# A nanobody against an archaeal hemerythrin domain

The target was a hemerythrin domain-containing protein from Methanomassiliicoccus luminyensis.

Target sequence: MCGAVRRPMMDLFEMIRKEHKEIMKATERLIGSDPADRVDTMGDLIVRALTHMSAEEHSIYPAIEQLQGVYRSIGLRNEEDHYMARAVLNDLLYKGLDHEHWTAKLQLLRDLFQRHMESEEDITFGAIAGHFTQEEINELADKYRKTQAELTRVGVPASTMANR

The site comprised a helical surface and an adjoining loop near the C-terminus. The binder was a 121-residue nanobody, numbered here sequentially along its chain.

Starting nanobody: QVQLVESGGGLVQAGGSLRLSCAASGFFLFLANVYWYRQAPGKEREWVAAISSISGTTRYADSVKGRFTISRDNAKNTVYLQMNSLKPEDTAVYYCNVQREDLFGKPYEYWGQGTQVTVSA

Predicted structure:
């Protein structure tokens, strides 16, 4: 007798780890891409990265930042890493696409992502697991998914949808 | 620097077809909402068609539904307006309008210089 499936579940941490791997793969694909493929490959990276970062910013980072001491600083540092990633991505999109500096900027972005994601999976996940109940972690996962669903429906990073 | 260049306008007989292009440089059109507007002499500029950022969802004014098709070619960073079954009422200057946000949410809007479409009876 098959038991009821309780939740179609990838837990919050598994979901984030999977997205980290996907972003790193998309970044490496973009670094290795021929110029003819760069627009589509960049689009894929942008959607994955911004959807992921926004979901963390509306879920796990606010939660960590309500903690005291070093844990609050972890959340703030993660937000600063996201700001830097956005700045590099913005440059790549809107300046110098044909570009002796393009590859160098992508390599720096990859290094930032790798360091951020390794630190997050090592330190930030531990902070969450150590300070929140499983029910609270499930609520964070729900916020995470809701943010991603909203962004997918309206497009990437877009507050522009609204005005007509 | 951002530039939008429309092309493909011209003179055509009623029932004919034209394909307008809006080519962008300085950013990816994939990340922008792109609109076609038109303005006939002595009239206000009116919306014609739109293609949304990312998803590419298309929308059309009632006056052109079924005759016009907007599309995007990411490799050429260009949006097209295929205009079929043209009528004298479609005579206008056609403008490409791009609306986007940067990755920090700052809004930008750009207009092309326009391309003339003239449909003779």

All structures and binding effects were predicted by computer, and none was measured. Each mutant was built from the best design so far, the incumbent, and compared with it.

## CDR1 and CDR3 at the helical surface

The first mutant changed glycine 26 to serine in CDR1, with leucine 103 to alanine and phenylalanine 104 to tyrosine in CDR3. The starting nanobody had no reliable placement, so the old residues had no assignable partners. The predicted result was worse. The mutant could not be placed either, leaving no contacts to explain the decline.

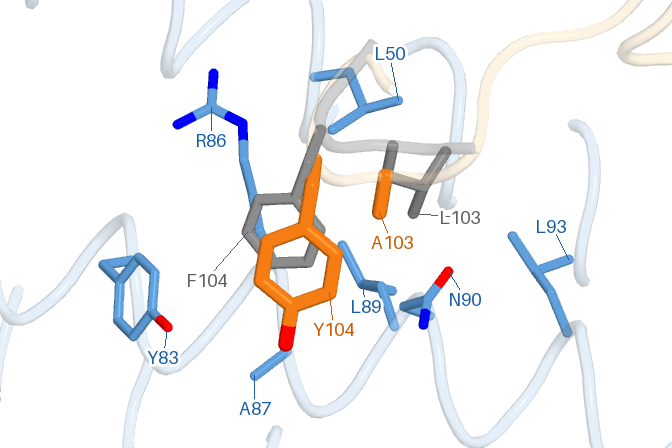
Leucine 103 to alanine and phenylalanine 104 to tyrosine near the target's Leu50, Tyr83, Arg86 and Asn90, with old side chains gray, new ones orange and target residues blue. These views use one predicted model apiece and draw its polar contacts as dashes; the text goes by what most predictions agree on, which may be fewer bonds.

Phenylalanine 28 to proline in CDR1 came with arginine 100 to valine in CDR3, again at positions without known partners. Computationally, this mutant bound far more favorably, and it became the incumbent. A defined pose emerged, with Pro28 against the target's Val39, Gly43 and Leu93, and Val100 grazing its Tyr94. Proline may have stiffened CDR1 against a nonpolar patch, but removing the long, charged arginine could also have mattered.

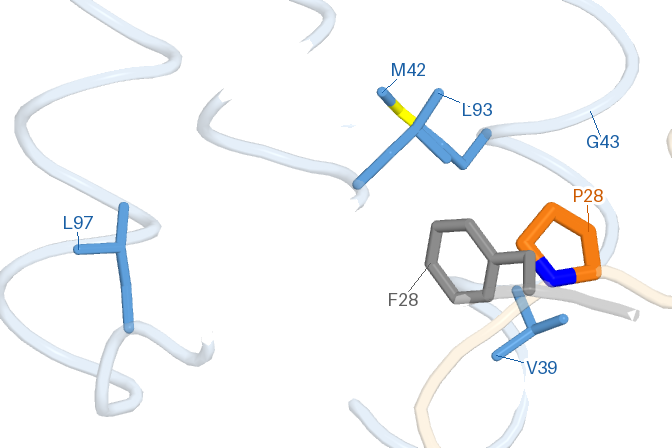
Phenylalanine 28 to proline among the target's Val39, Met42, Gly43 and Leu93.

The next mutant carried phenylalanine 30 to leucine and aspartate 102 to leucine. Phe30 had rested on the target's Val47, while Asp102 lay against its Asn90 and Tyr94 and hydrogen-bonded to the asparagine. The mutant was predicted to be much the weaker binder, and its placement became unreliable. Leucine's side chain cannot accept a hydrogen bond, which made position 102 a plausible cause, though neither swap was tested alone.

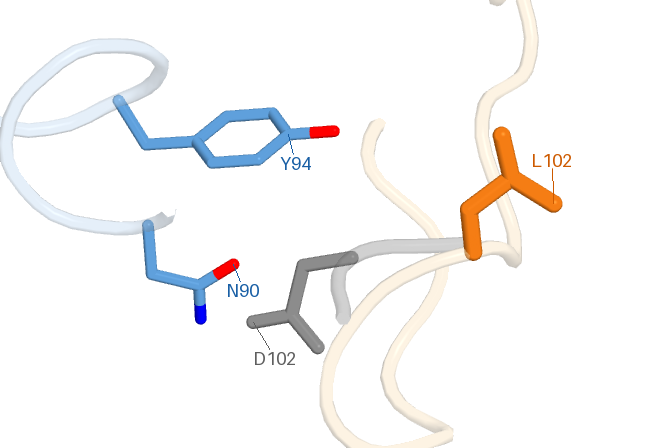
Aspartate 102 to leucine, laid onto the earlier design's pose, beside the target's Asn90 and Tyr94.

Asparagine 97 to valine was paired with tyrosine 108 to leucine, both in CDR3. Asn97 had no lasting partner, and Tyr108 leaned on the target's Tyr94. The pair made a better predicted binder and was carried forward. Val97 stayed out of contact and Leu108 kept Tyr94, while the binder's Phe30 reached the target's Gly43 and its Leu103 reached Leu93. The smaller leucine may have let the loops settle closer, although an indirect effect of Val97 was possible.

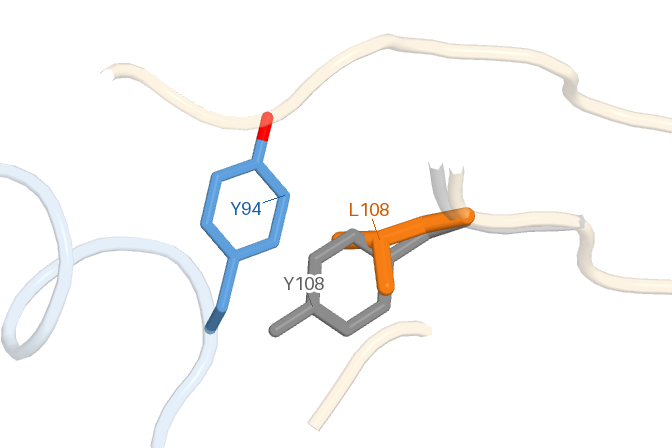
Tyrosine 108 to leucine next to the target's Tyr94.

Valine 100 to leucine was then combined with the reversal of leucine 108 to tyrosine. Both old side chains sat against the target's Tyr94. The computed outcome was strongly negative for binding. Leu100 held that contact, but Tyr108 did not, and the pose shifted. The binder's Ile54 exchanged the target's Gly155 for Val47, while Leu103 exchanged Leu93 for Ile46 and lost a backbone hydrogen bond to Ser159. Enlarging both side chains may have crowded Tyr94.

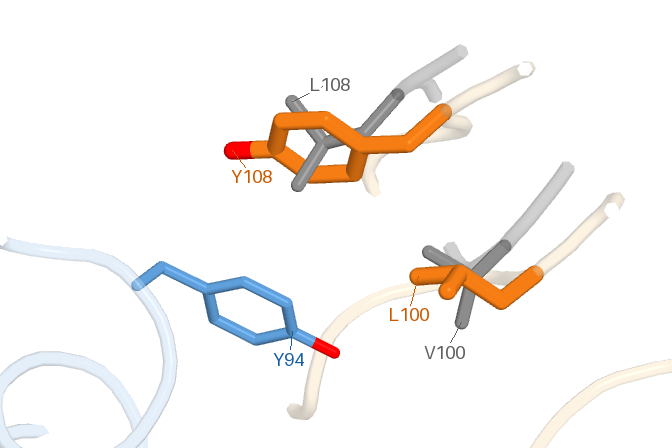
Valine 100 to leucine and leucine 108 to tyrosine around the target's Tyr94.

Proline 28 to valine was tried with serine 53 to arginine in CDR2. Pro28 had covered the target's Val39 and Gly43, and Ser53 had brushed its Val154 and Gly155. Modelled binding dropped sharply, and no trustworthy pose remained. Valine lacks proline's backbone constraint, and arginine may have been too large beside the target's loop; either could have been responsible.

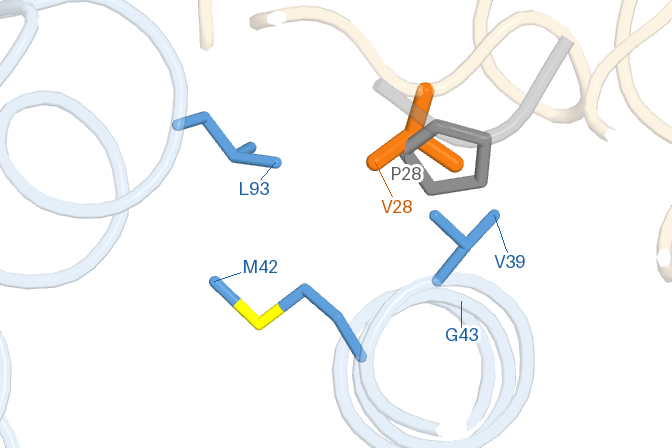
Proline 28 to valine near the target's Val39, Met42, Gly43 and Leu93.

## The flanking helices and the C-terminal loop

Serine 53 to threonine accompanied phenylalanine 104 to valine. Ser53 only skimmed the target's Val154 and Gly155, whereas Phe104 spread across its Tyr83, Arg86, Ala87, Asn90 and Ser159. The prediction was worse than for the incumbent. Thr53 made the same faint contacts, but Val104 fell short of Asn90 and Ser159. The binder's Glu101 gained the target's Ala158, while Ile54 lost Gly155 and Leu103 lost Arg86. Valine was perhaps too short for this broad patch, though threonine could have contributed.

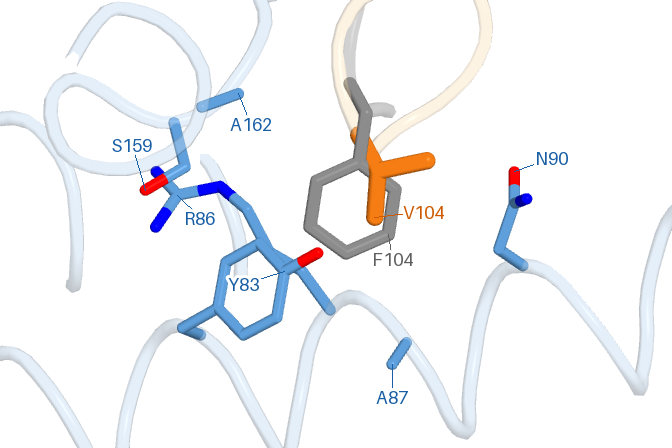
Phenylalanine 104 to valine facing the target's Tyr83, Arg86, Ala87, Asn90 and Ser159.

Glutamine 99 to histidine altered a CDR3 residue with no persistent target contact. Computationally, the mutant bound comparably to the incumbent, which was retained. Histidine found no steady partner either, suggesting that this position contributed little directly.

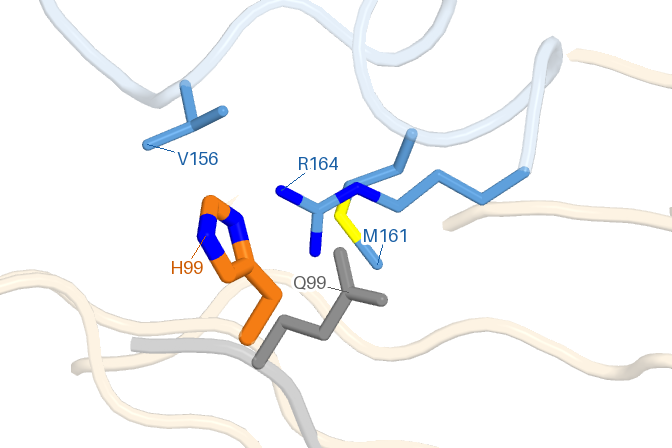
Glutamine 99 to histidine, shown with the target's Val156, Met161 and Arg164.

Leucine 31 to arginine and isoleucine 54 to asparagine replaced side chains that lay against the target's Ile46 and Gly155, respectively. This variant was predicted to be a far weaker binder. Arg31 only grazed Ile46 and Leu50, Asn54 only grazed Val154 and Gly155, and the binder's Phe27 lost the target's Leu93. Charged or polar groups probably suited these nonpolar surfaces poorly, since they would shed water without gaining good partners.

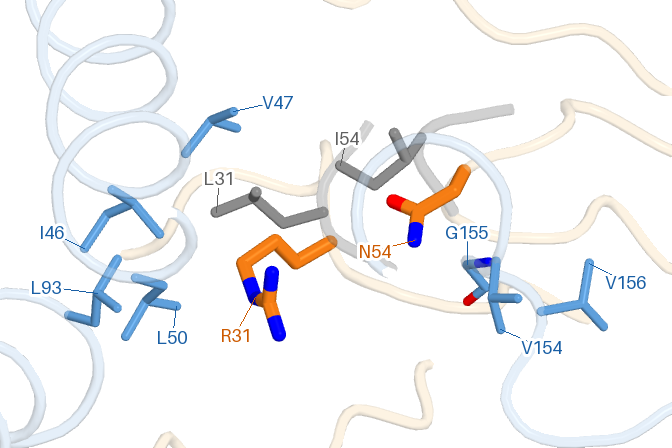
Leucine 31 to arginine and isoleucine 54 to asparagine near the target's Ile46, Leu50, Val154 and Gly155.

## CDR1 along the Gly43 helix

Phenylalanine 30 to valine was made alone, where the ring had lain over the target's Gly43 and Val47. The swap gave a better predicted binder and a new incumbent. Val30 kept both partners as the pose shifted. The binder's Leu31 gained the target's Leu93, Ile54 moved from Gly155 to Val47, and Ser52 hydrogen-bonded to the backbone of Val154. In exchange, Val100 lost Tyr94 and Leu103 lost Leu93. A compact side chain probably seated CDR1 better where glycine left the helix surface flat.

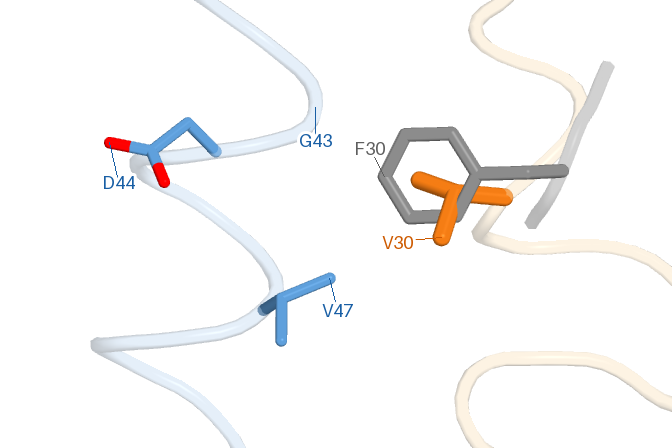
Phenylalanine 30 to valine over the target's Gly43, Asp44 and Val47.

Leucine 31 to valine came with arginine 59 to serine in CDR2. Leu31 had bridged the target's Ile46 and Leu93, and Arg59 had lightly touched its Val156. The computed outcome was negative for binding. Val31 kept only Ile46, Ser59 had no stable partner, and the binder's Ser52 lost its hydrogen bond, although Leu103 regained Leu93. Valine's shorter reach was a plausible cause, but it was not separated from the serine swap.

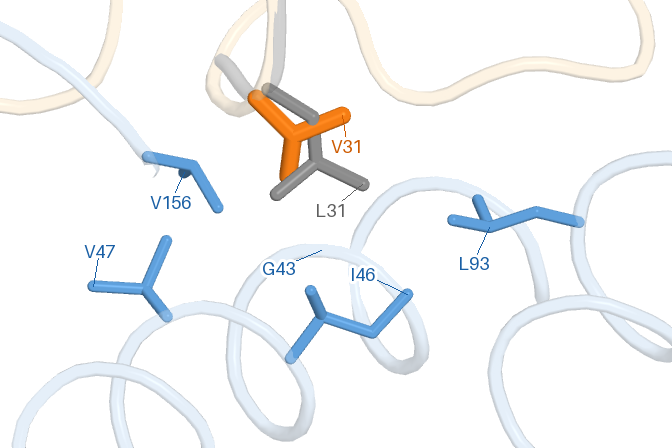
Leucine 31 to valine near the target's Ile46, Val47 and Leu93.

## The Tyr83 patch and Val156

Phenylalanine 104 to leucine was tried alone, at a position touching the target's Tyr83, Arg86, Ala87 and Asn90. Modelled binding held steady, and the incumbent stayed. Leucine kept those partners, though the binder's Phe27 lost the target's Leu93. The patch apparently did not require an aromatic ring.

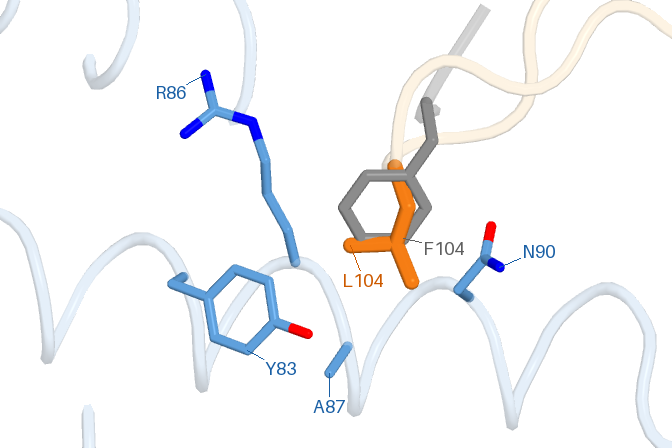
Phenylalanine 104 to leucine against the target's Tyr83, Arg86, Ala87 and Asn90.

Arginine 59 to alanine removed the side chain that had brushed the target's Val156. The prediction was about equivalent, so the swap was not kept. Ala59 made no lasting contact, and the binder's Ser52 lost its hydrogen bond to the target's Val154. Neither interaction seemed essential, which pointed toward Val31 as the cause of the earlier decline with Ser59.

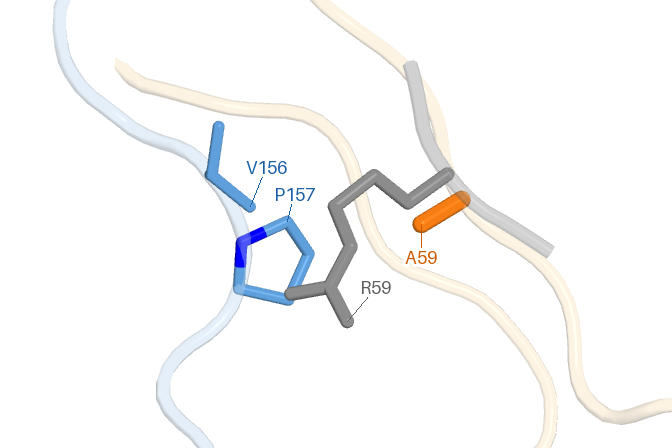
Arginine 59 to alanine near the target's Val156 and Pro157.

Arginine 59 to lysine preserved the positive charge at the same light contact with the target's Val156. Computationally, this mutant bound about as well as the incumbent, which again remained. Lysine had no steady partner, and the hydrogen bond from the binder's Ser52 disappeared. Charge here appeared to matter little.

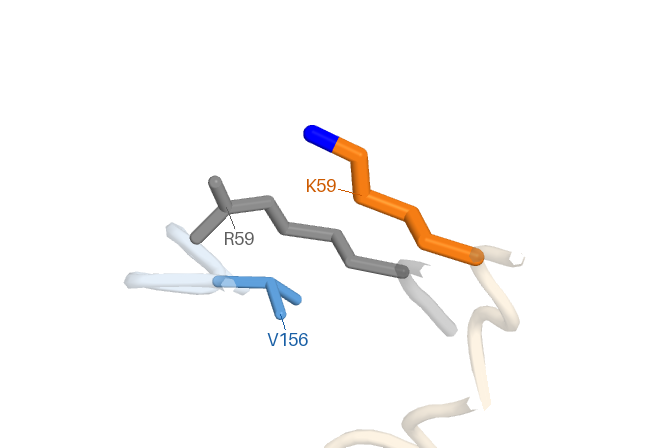
Arginine 59 to lysine beside the target's Val156.

Arginine 59 to alanine and phenylalanine 104 to leucine were combined with the reversal of valine 97 to asparagine. Arg59 had skimmed the target's Val156, Phe104 had covered Tyr83, Arg86, Ala87 and Asn90, and Val97 had no regular partner. This variant was predicted to be the stronger binder and replaced the incumbent. Ala59 now rested on Val156, Leu104 kept its partners except Asn90, and Asn97 remained out of contact. The binder's Phe27 lost the target's Leu93. The alanine and leucine swaps had each been neutral alone, so the gain may have come from Asn97 or from the combination; the contacts did not settle which.

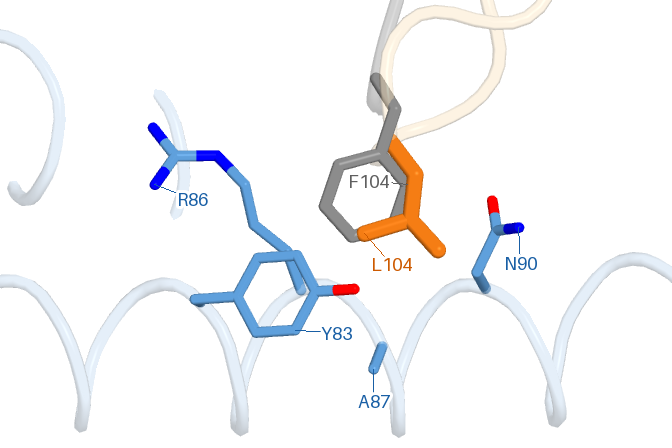
Phenylalanine 104 to leucine, shown with the target's Tyr83, Arg86, Ala87 and Asn90.

## What the target wants

That mutant was the best overall, with a confidently modelled interface and far better predicted binding than the start. It differed from the start at Pro28, Val30, Ala59, Val100, Leu104 and Leu108.

Final nanobody: QVQLVESGGGLVQAGGSLRLSCAASGFPLVLANVYWYRQAPGKEREWVAAISSISGTTAYADSVKGRFTISRDNAKNTVYLQMNSLKPEDTAVYYCNVQVEDLLGKPLEYWGQGTQVTVSA

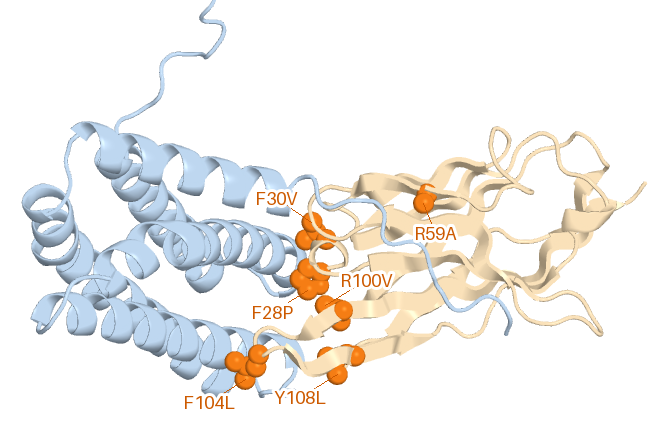
The whole final complex, with the target pale blue, the binder pale orange and side chains that differ from the start as orange spheres.

The predictions favored a largely nonpolar binder surface with closely matched side-chain sizes. In CDR1, this meant proline at 28 over the target's Val39, Met42, Gly43 and Leu93, valine at 30 over Gly43 and Val47, and leucine at 31 spanning Ile46 and Leu93. In CDR2, the binder's Ile54 met the target's Val47 and Thr152, Ser55 hydrogen-bonded to the Val154 backbone, and position 59 tolerated a small side chain.

In CDR3, the favored design kept Asp102 hydrogen-bonded to the target's Asn90, and Leu103 against its Leu50, Arg86, Leu89, Asn90 and Leu93. Leucine or phenylalanine at 104 suited the target's Tyr83 patch, and leucine at 108, with valine at 100, suited the space around Tyr94.

The predictions disfavored polar or charged replacements at binder positions 31 and 54, shortening 31, 103 or 104, enlarging 53 or both 100 and 108, and giving up Pro28 or Asp102. These warnings all came from combined swaps, so each was less certain than the preference for valine over phenylalanine at 30, which was isolated.